The target was the PPIase FKBP-type domain of peptidyl-prolyl cis-trans isomerase FKBP9 from Bos taurus.

Target sequence: GDFLRYHYNGTLLDGTFFDSSYSRNRTFDTYIGQGYVIPGIDEGLLGVCIGEKRRIVVPPHLGYGEEGRGNIPGSAVLVFDIHVIDFH

Starting nanobody, numbered sequentially along the chain: QVKLQESGGGLVQPGGSLRLSCASSVPISDDYFMGWYRQAPGKQRELVAGISGLEFTRYADSVKGRFTISRDDAKNTVFLQMNSLTTEDTAVYYCNAVPLYGGDGEKYWGQGTQVTVSS

In silico complex, binder last:
């Protein structure tokens, strides 16, 4: 349960953008490992360090599955480029 | 300073259904994790269902297939549809909100609504 603050860009495998903390002009800020985010991100952020840039590739079963959601099509692989700002 | 108000609890027979509502004093959207937790007498509070982000949902194993969480952003309300209830579902149900952007780790809770499953 550490509280993590980070920026992210979310793209599909073909590079199509679907979400970003930068476009919201706010960091994403929450406890990791609590299920507040998709499982692929909860797992992918384990062991991060402040200032780290990490690419997390999320298969559909750890993301939005066969149904997708909004601008995320069904059975999508998601790519997140994460920049960890802070944690405590 | 998010205020949450649960409603829809009550007494129901086994096999019955209830729909809980959680009204928020502020707009809710993908900016929040919204969760339903429950606490039975003598037990620790546990997550029942959550909804966050681009409507990612999750459920406790004991309620999968029976309970459905949903969100109506226009009404600032989160719902928990509970079907096929058993006596093991008897508990106080609490609504929870956690800001996901720009927050400091604060978590907001409602006062709870009692659900009693008894013949």

All structures, and all verdicts on whether a substitution strengthened or weakened binding, came from computation rather than measurement.

## Candidate 1: F56S

The binder's Phe56, in CDR2, lay against the target's Val37, Ile38, Pro39 and Tyr64. Substituting serine was predicted to diminish binding greatly, and the starting design was retained. No reliable pose emerged, probably because a small polar side chain could not cover this hydrophobic patch.

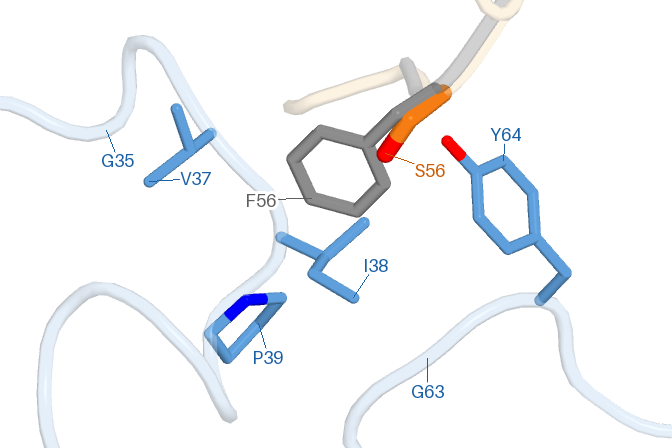
F56S overlaid on the earlier pose near the target's Val37, Ile38, Pro39 and Tyr64, with the old side chain gray, the new one orange and target residues blue. Dashes in these pictures mark polar contacts in a single prediction; the description keeps to bonds found in a majority of the models.

## Candidate 2: V98A

Val98, in the binder's CDR3, rested on the target's Tyr36. Alanine here was computed to be unfavorable and was dropped. The nanobody adopted a different pose, with Ala98 against the target's Arg69, suggesting that valine's branched side chain had helped hold the original orientation.

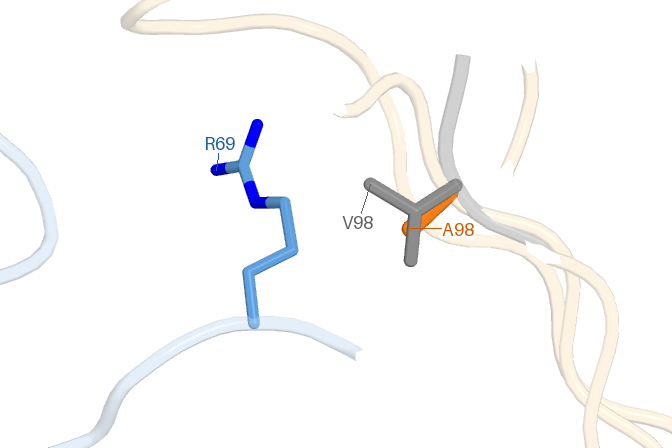
V98A near the target's Arg69, with the old binder overlaid on the new pose.

## Candidate 3: F56W

This substitution enlarged the binder ring that met the target's Val37, Ile38, Pro39 and Tyr64. It was predicted to boost binding and became the best design so far. Trp56 kept those contacts and reached the target's Gly35, while the binder's Lys107 settled against the target's Tyr36. The broader indole likely buried more nonpolar surface.

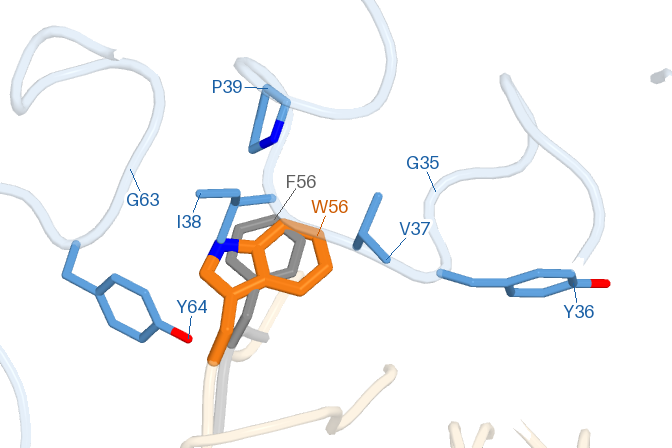
F56W beside the target's Gly35, Val37, Ile38, Pro39 and Tyr64.

## Candidate 4: Y101E

In the starting complex, Tyr101 of the binder's CDR3 hydrogen-bonded to the target's Tyr8 and Arg24 and contacted Arg24, Arg26 and Phe28. Glutamate was computed to be strongly unfavorable and was discarded. It formed salt bridges with both arginines, but the binder's Asp30 and Asp31 lost theirs to Arg24. The new charge may have merely competed with existing ones while sacrificing an aromatic ring.

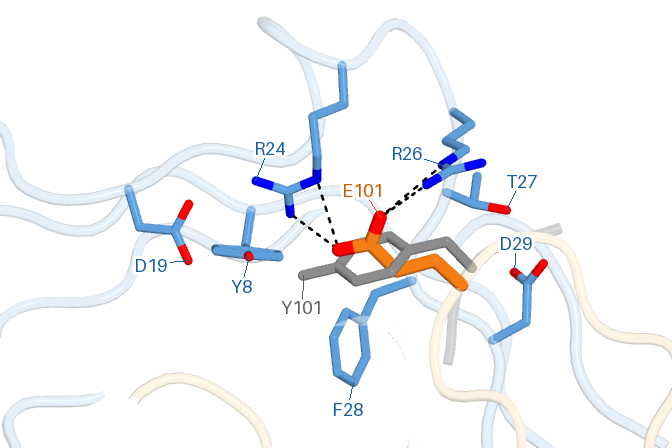
Y101E among the target's Tyr8, Arg24, Arg26 and Phe28.

## Candidate 5: G105P

The backbone of the binder's Gly105, in CDR3, hydrogen-bonded to the target's Tyr31. Proline was computed to be favorable and was carried forward. It preserved that bond, added contact with the target's Phe3 and may have stiffened the loop. Elsewhere, the binder's Glu55 and Lys107 gained hydrogen bonds to the target's Arg69 and Gln34, respectively, while the binder's Arg58 and Tyr101 lost some contacts.

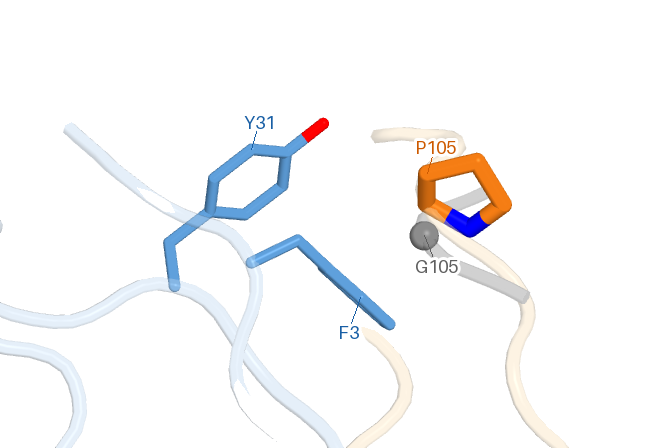
G105P next to the target's Phe3 and Tyr31.

## Candidate 6: W56M

The binder's Trp56 covered the target's Val37, Ile38, Pro39 and Tyr64. Methionine was predicted to diminish binding sharply, so tryptophan stayed. Met56 reached only Ile38 and Tyr64, and the binder's Ser52 lost its hydrogen bond to the backbone of the target's Tyr36. The patch apparently needed a broad ring as well as hydrophobicity.

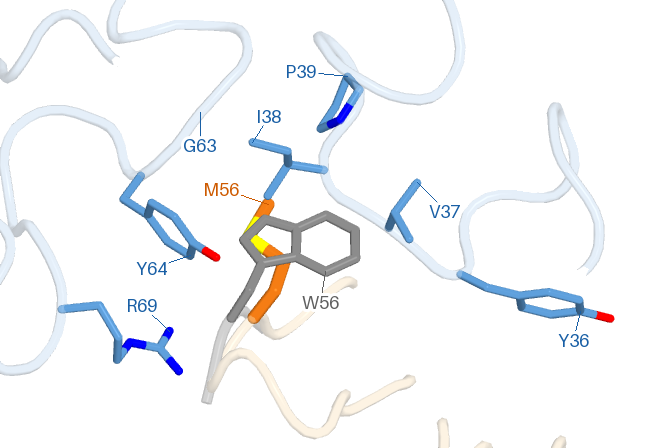
W56M near the target's Val37, Ile38, Pro39 and Tyr64.

## Candidate 7: V98M

Here the binder's Val98, against the target's Tyr36, was lengthened to methionine. The substitution was computed to be highly unfavorable and was rejected. Met98 also reached the target's Tyr31, but the binder's Leu100 left the target's Thr30, and its Pro105 lost the hydrogen bond to Tyr31. Together with the alanine result, this suggested a space best fitted by valine.

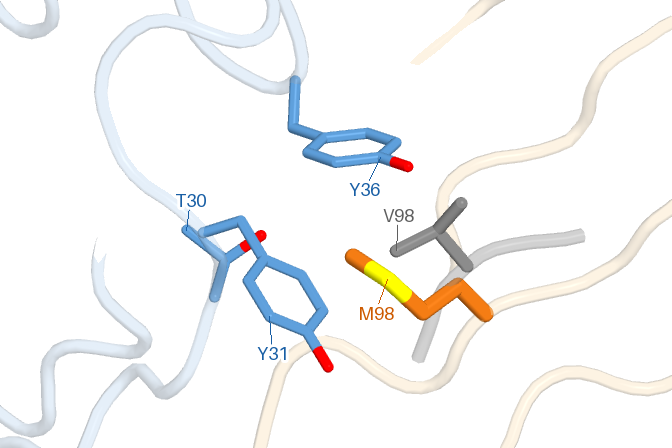
V98M beside the target's Thr30, Tyr31 and Tyr36.

## Candidate 8: Y101L

By this stage, the binder's Tyr101 contacted only the target's Arg26. Leucine was predicted to diminish binding severely and was not kept. No dependable pose was obtained. Like glutamate, leucine lacked a flat ring to lay against arginine, although that contact hardly explained so large an effect.

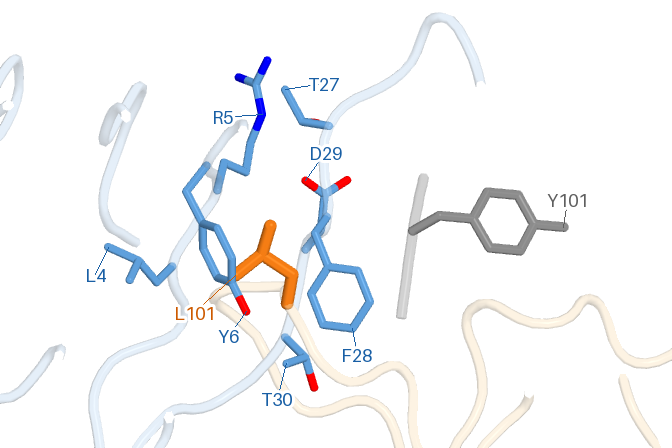
Y101L overlaid on the earlier pose near the target's Thr27, Phe28 and Asp29.

## Candidate 9: G103Y

Gly103, in the binder's CDR3, made a backbone hydrogen bond to the target's Asp29. Tyrosine was predicted to boost binding, making this the best design so far. Tyr103 retained the bond, lay across the target's Phe3, Arg5, Asp29 and His88, and hydrogen-bonded to Asp86 and His88. A ring tipped with a hydroxyl probably suited this mixed aromatic and charged strand surface. The binder's Gly53 and Pro99 also gained backbone hydrogen bonds to the target's Tyr64 and Thr30, respectively.

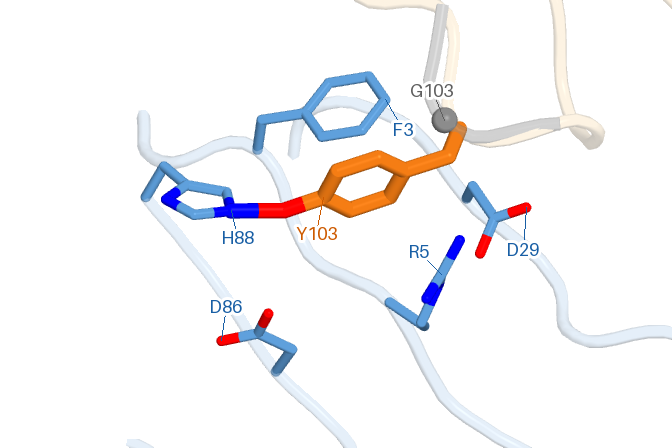
G103Y among the target's Phe3, Arg5, Asp29, Asp86 and His88.

## Candidate 10: P99K

The binder's Pro99, in CDR3, met the target's Thr30 through a backbone hydrogen bond. Lysine was computed to be very unfavorable, and proline remained. The complex had no trustworthy pose, possibly because proline's rigidity had maintained the loop's shape.

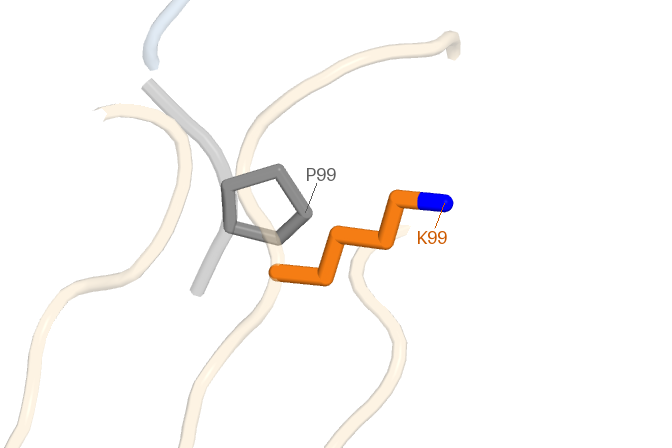
P99K, with no target residue near enough to be drawn.

## Candidate 11: P105G

This substitution restored glycine where the binder's Pro105 touched the target's Phe3 and hydrogen-bonded to Tyr31. A large drop in binding was predicted, and the reversal was discarded. Gly105 only grazed those residues, and the binder's Tyr103 lost its packing against the target's Arg5 and Asp29. A side chain at 105 appeared to steady the neighboring loop.

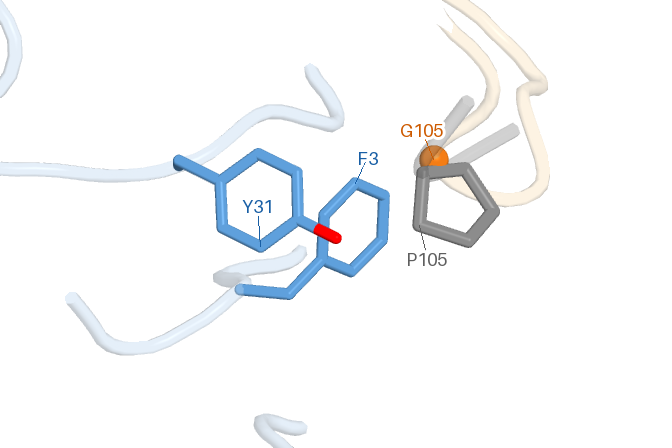
P105G next to the target's Phe3 and Tyr31.

## Candidate 12: P99D, Y101H and K107R

These CDR3 substitutions replaced the binder's Pro99, bonded to the target's Thr30; its Tyr101, against the target's Arg26; and its Lys107, which lay along the target's Tyr31 and Tyr36 and hydrogen-bonded to Gln34 and Tyr36. The combination was computed to be strongly unfavorable, and none was retained. No pose could be assigned with confidence, nor any single substitution blamed.

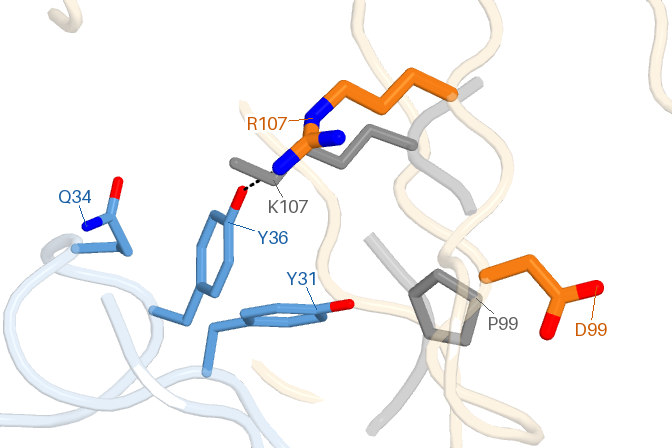
K107R and P99D, with the target's Tyr31, Gln34 and Tyr36.

## Candidate 13: G53Y, T57I and P105F

In the binder's CDR2, Gly53 made a backbone hydrogen bond to the target's Tyr64, and Thr57 brushed the target's Arg69. In CDR3, Pro105 met the target's Phe3 and Tyr31. Together, the substitutions were predicted to boost binding, and all were carried forward.

Tyr53 kept the backbone bond, nestled among the target's Tyr8, Asp19, Arg24 and Phe28, and hydrogen-bonded to all but Phe28. Ile57 made no lasting contact. Phe105 preserved proline's contacts and added the target's His88, while the binder's Glu55 traded its backbone hydrogen bond to Arg69 for a salt bridge. This candidate alone could not apportion the gain.

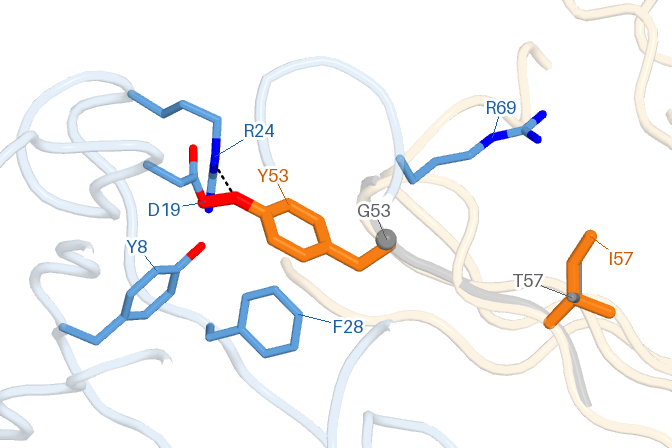
G53Y and T57I, with the target's Tyr8, Asp19, Arg24, Phe28 and Arg69.

## Candidate 14: P99R

The binder's Pro99, still bonded through its backbone to the target's Thr30, was replaced with arginine. This was predicted to diminish binding markedly and was rejected. As with lysine, no reliable pose resulted, consistent with a structural role for proline, though an unwelcome positive charge could also have contributed.

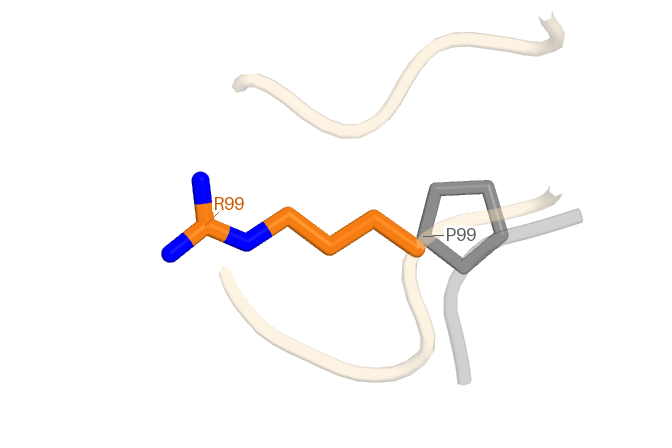
P99R, with no target residue within drawing range.

## Candidate 15: Y53G

This substitution removed the binder side chain lodged among the target's Tyr8, Asp19, Arg24 and Phe28. It was computed to be unfavorable, so Tyr53 stayed. Gly53 made only a glancing contact with the target's Tyr64. The reversal isolated a contribution from Tyr53, probably from filling a partly polar pocket and bonding to its lining.

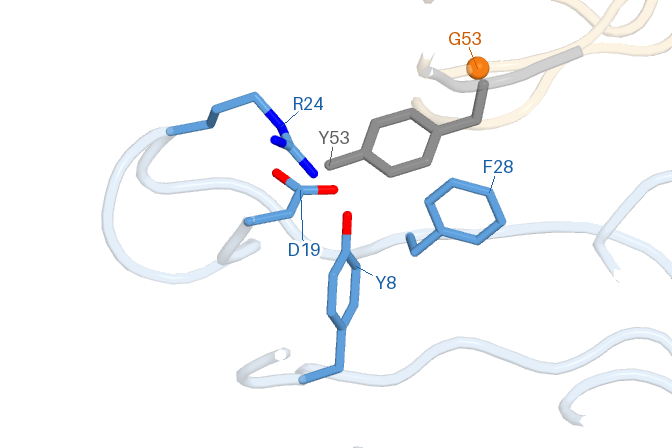
Y53G among the target's Tyr8, Asp19, Arg24 and Phe28.

## Candidate 16: F33T

Phe33, in the binder's CDR1, leaned on the target's Tyr36. Threonine was predicted to diminish binding substantially and was dropped. It still touched Tyr36, but the pose shifted: the binder's Leu54 left the target's Tyr64, and its Lys107 lost the hydrogen bond to Tyr36. The phenyl ring had likely braced the complex.

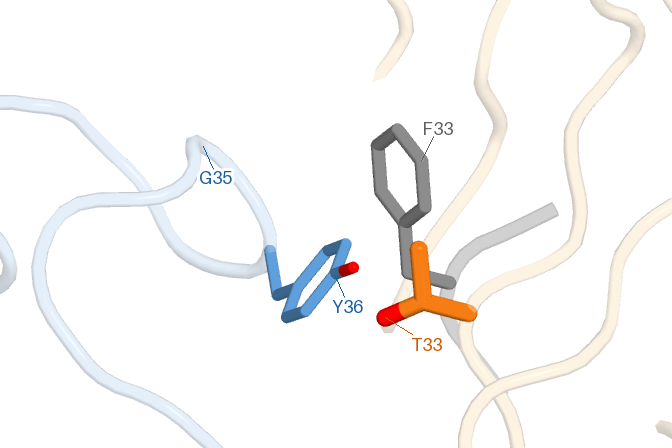
F33T beside the target's Gly35 and Tyr36.

## Candidate 17: K107W

The binder's Lys107 ran along the target's Tyr31 and Tyr36, hydrogen-bonding to Gln34 and Tyr36. Tryptophan was computed to be highly unfavorable, and lysine was kept. Trp107 merely rested on Tyr36, and the binder's Tyr103 lost contact with the target's Phe3 and Asp29. A rigid indole apparently could not replace a slender chain with a hydrogen-bonding tip.

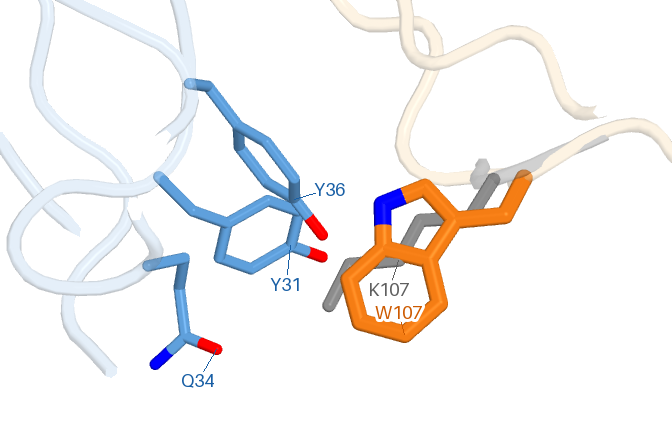
K107W near the target's Tyr31, Gln34 and Tyr36.

## Candidate 18: D31K, Y53F and Y101D

The binder's Asp31, in CDR1, formed a salt bridge with the target's Arg26, which the binder's Tyr101 also touched. Its Tyr53 hydrogen-bonded to the target's Tyr8, Asp19 and Arg24. The combined substitutions were predicted to diminish binding greatly and were discarded. Lys31 had no stable partner, Phe53 kept only Phe28 and the backbone bond to Tyr64, and Asp101 still touched Arg26. The charge reversal, the missing hydroxyl and the lost ring were all plausible but inseparable causes.

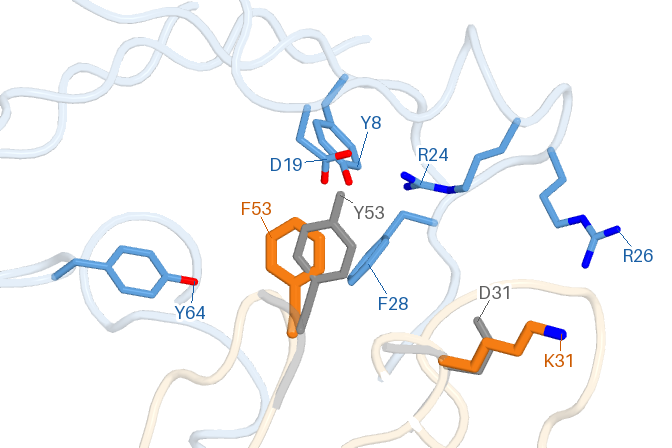
Y53F and D31K, with the target's Tyr8, Asp19, Arg24, Arg26, Phe28 and Tyr64.

## Overall best design

Candidate 13 was the overall best, carrying G53Y, F56W, T57I, G103Y and G105F relative to the start. It was predicted to bind far better than the starting nanobody, with a confidently modelled interface.

Final sequence: QVKLQESGGGLVQPGGSLRLSCASSVPISDDYFMGWYRQAPGKQRELVAGISYLEWIRYADSVKGRFTISRDDAKNTVFLQMNSLTTEDTAVYYCNAVPLYGYDFEKYWGQGTQVTVSS

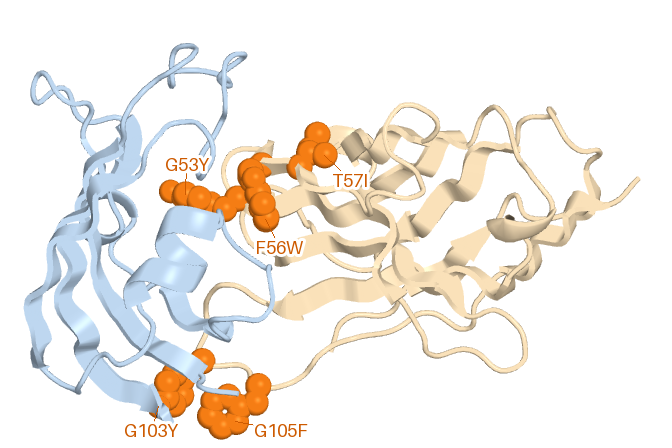
The final complex, with the target pale blue, the binder pale orange and side chains differing from the start as orange spheres.

The predictions favored aromatic binder residues on distinct target surfaces: tryptophan at 56 over the hydrophobic Val37–Pro39 stretch and Tyr64, tyrosine at 53 in the pocket lined by Tyr8, Asp19 and Arg24, and tyrosine at 103 beside Arg5, Asp86 and His88. Binder position 105 benefited from a ring against the target's Phe3, although phenylalanine was never compared with proline in isolation, and Ile57 had no demonstrated role.

They also favored keeping the binder's Phe33, Val98 and Lys107 around the target's Tyr36, with Pro99 in the loop and Tyr101 against the target's Arg26. The substitutions to avoid were those that shrank the aromatic anchors, resized Val98, put a charged residue in place of Pro99 or Tyr101, or exchanged Lys107 for a bulky ring. Added contacts did not help when established ones were displaced.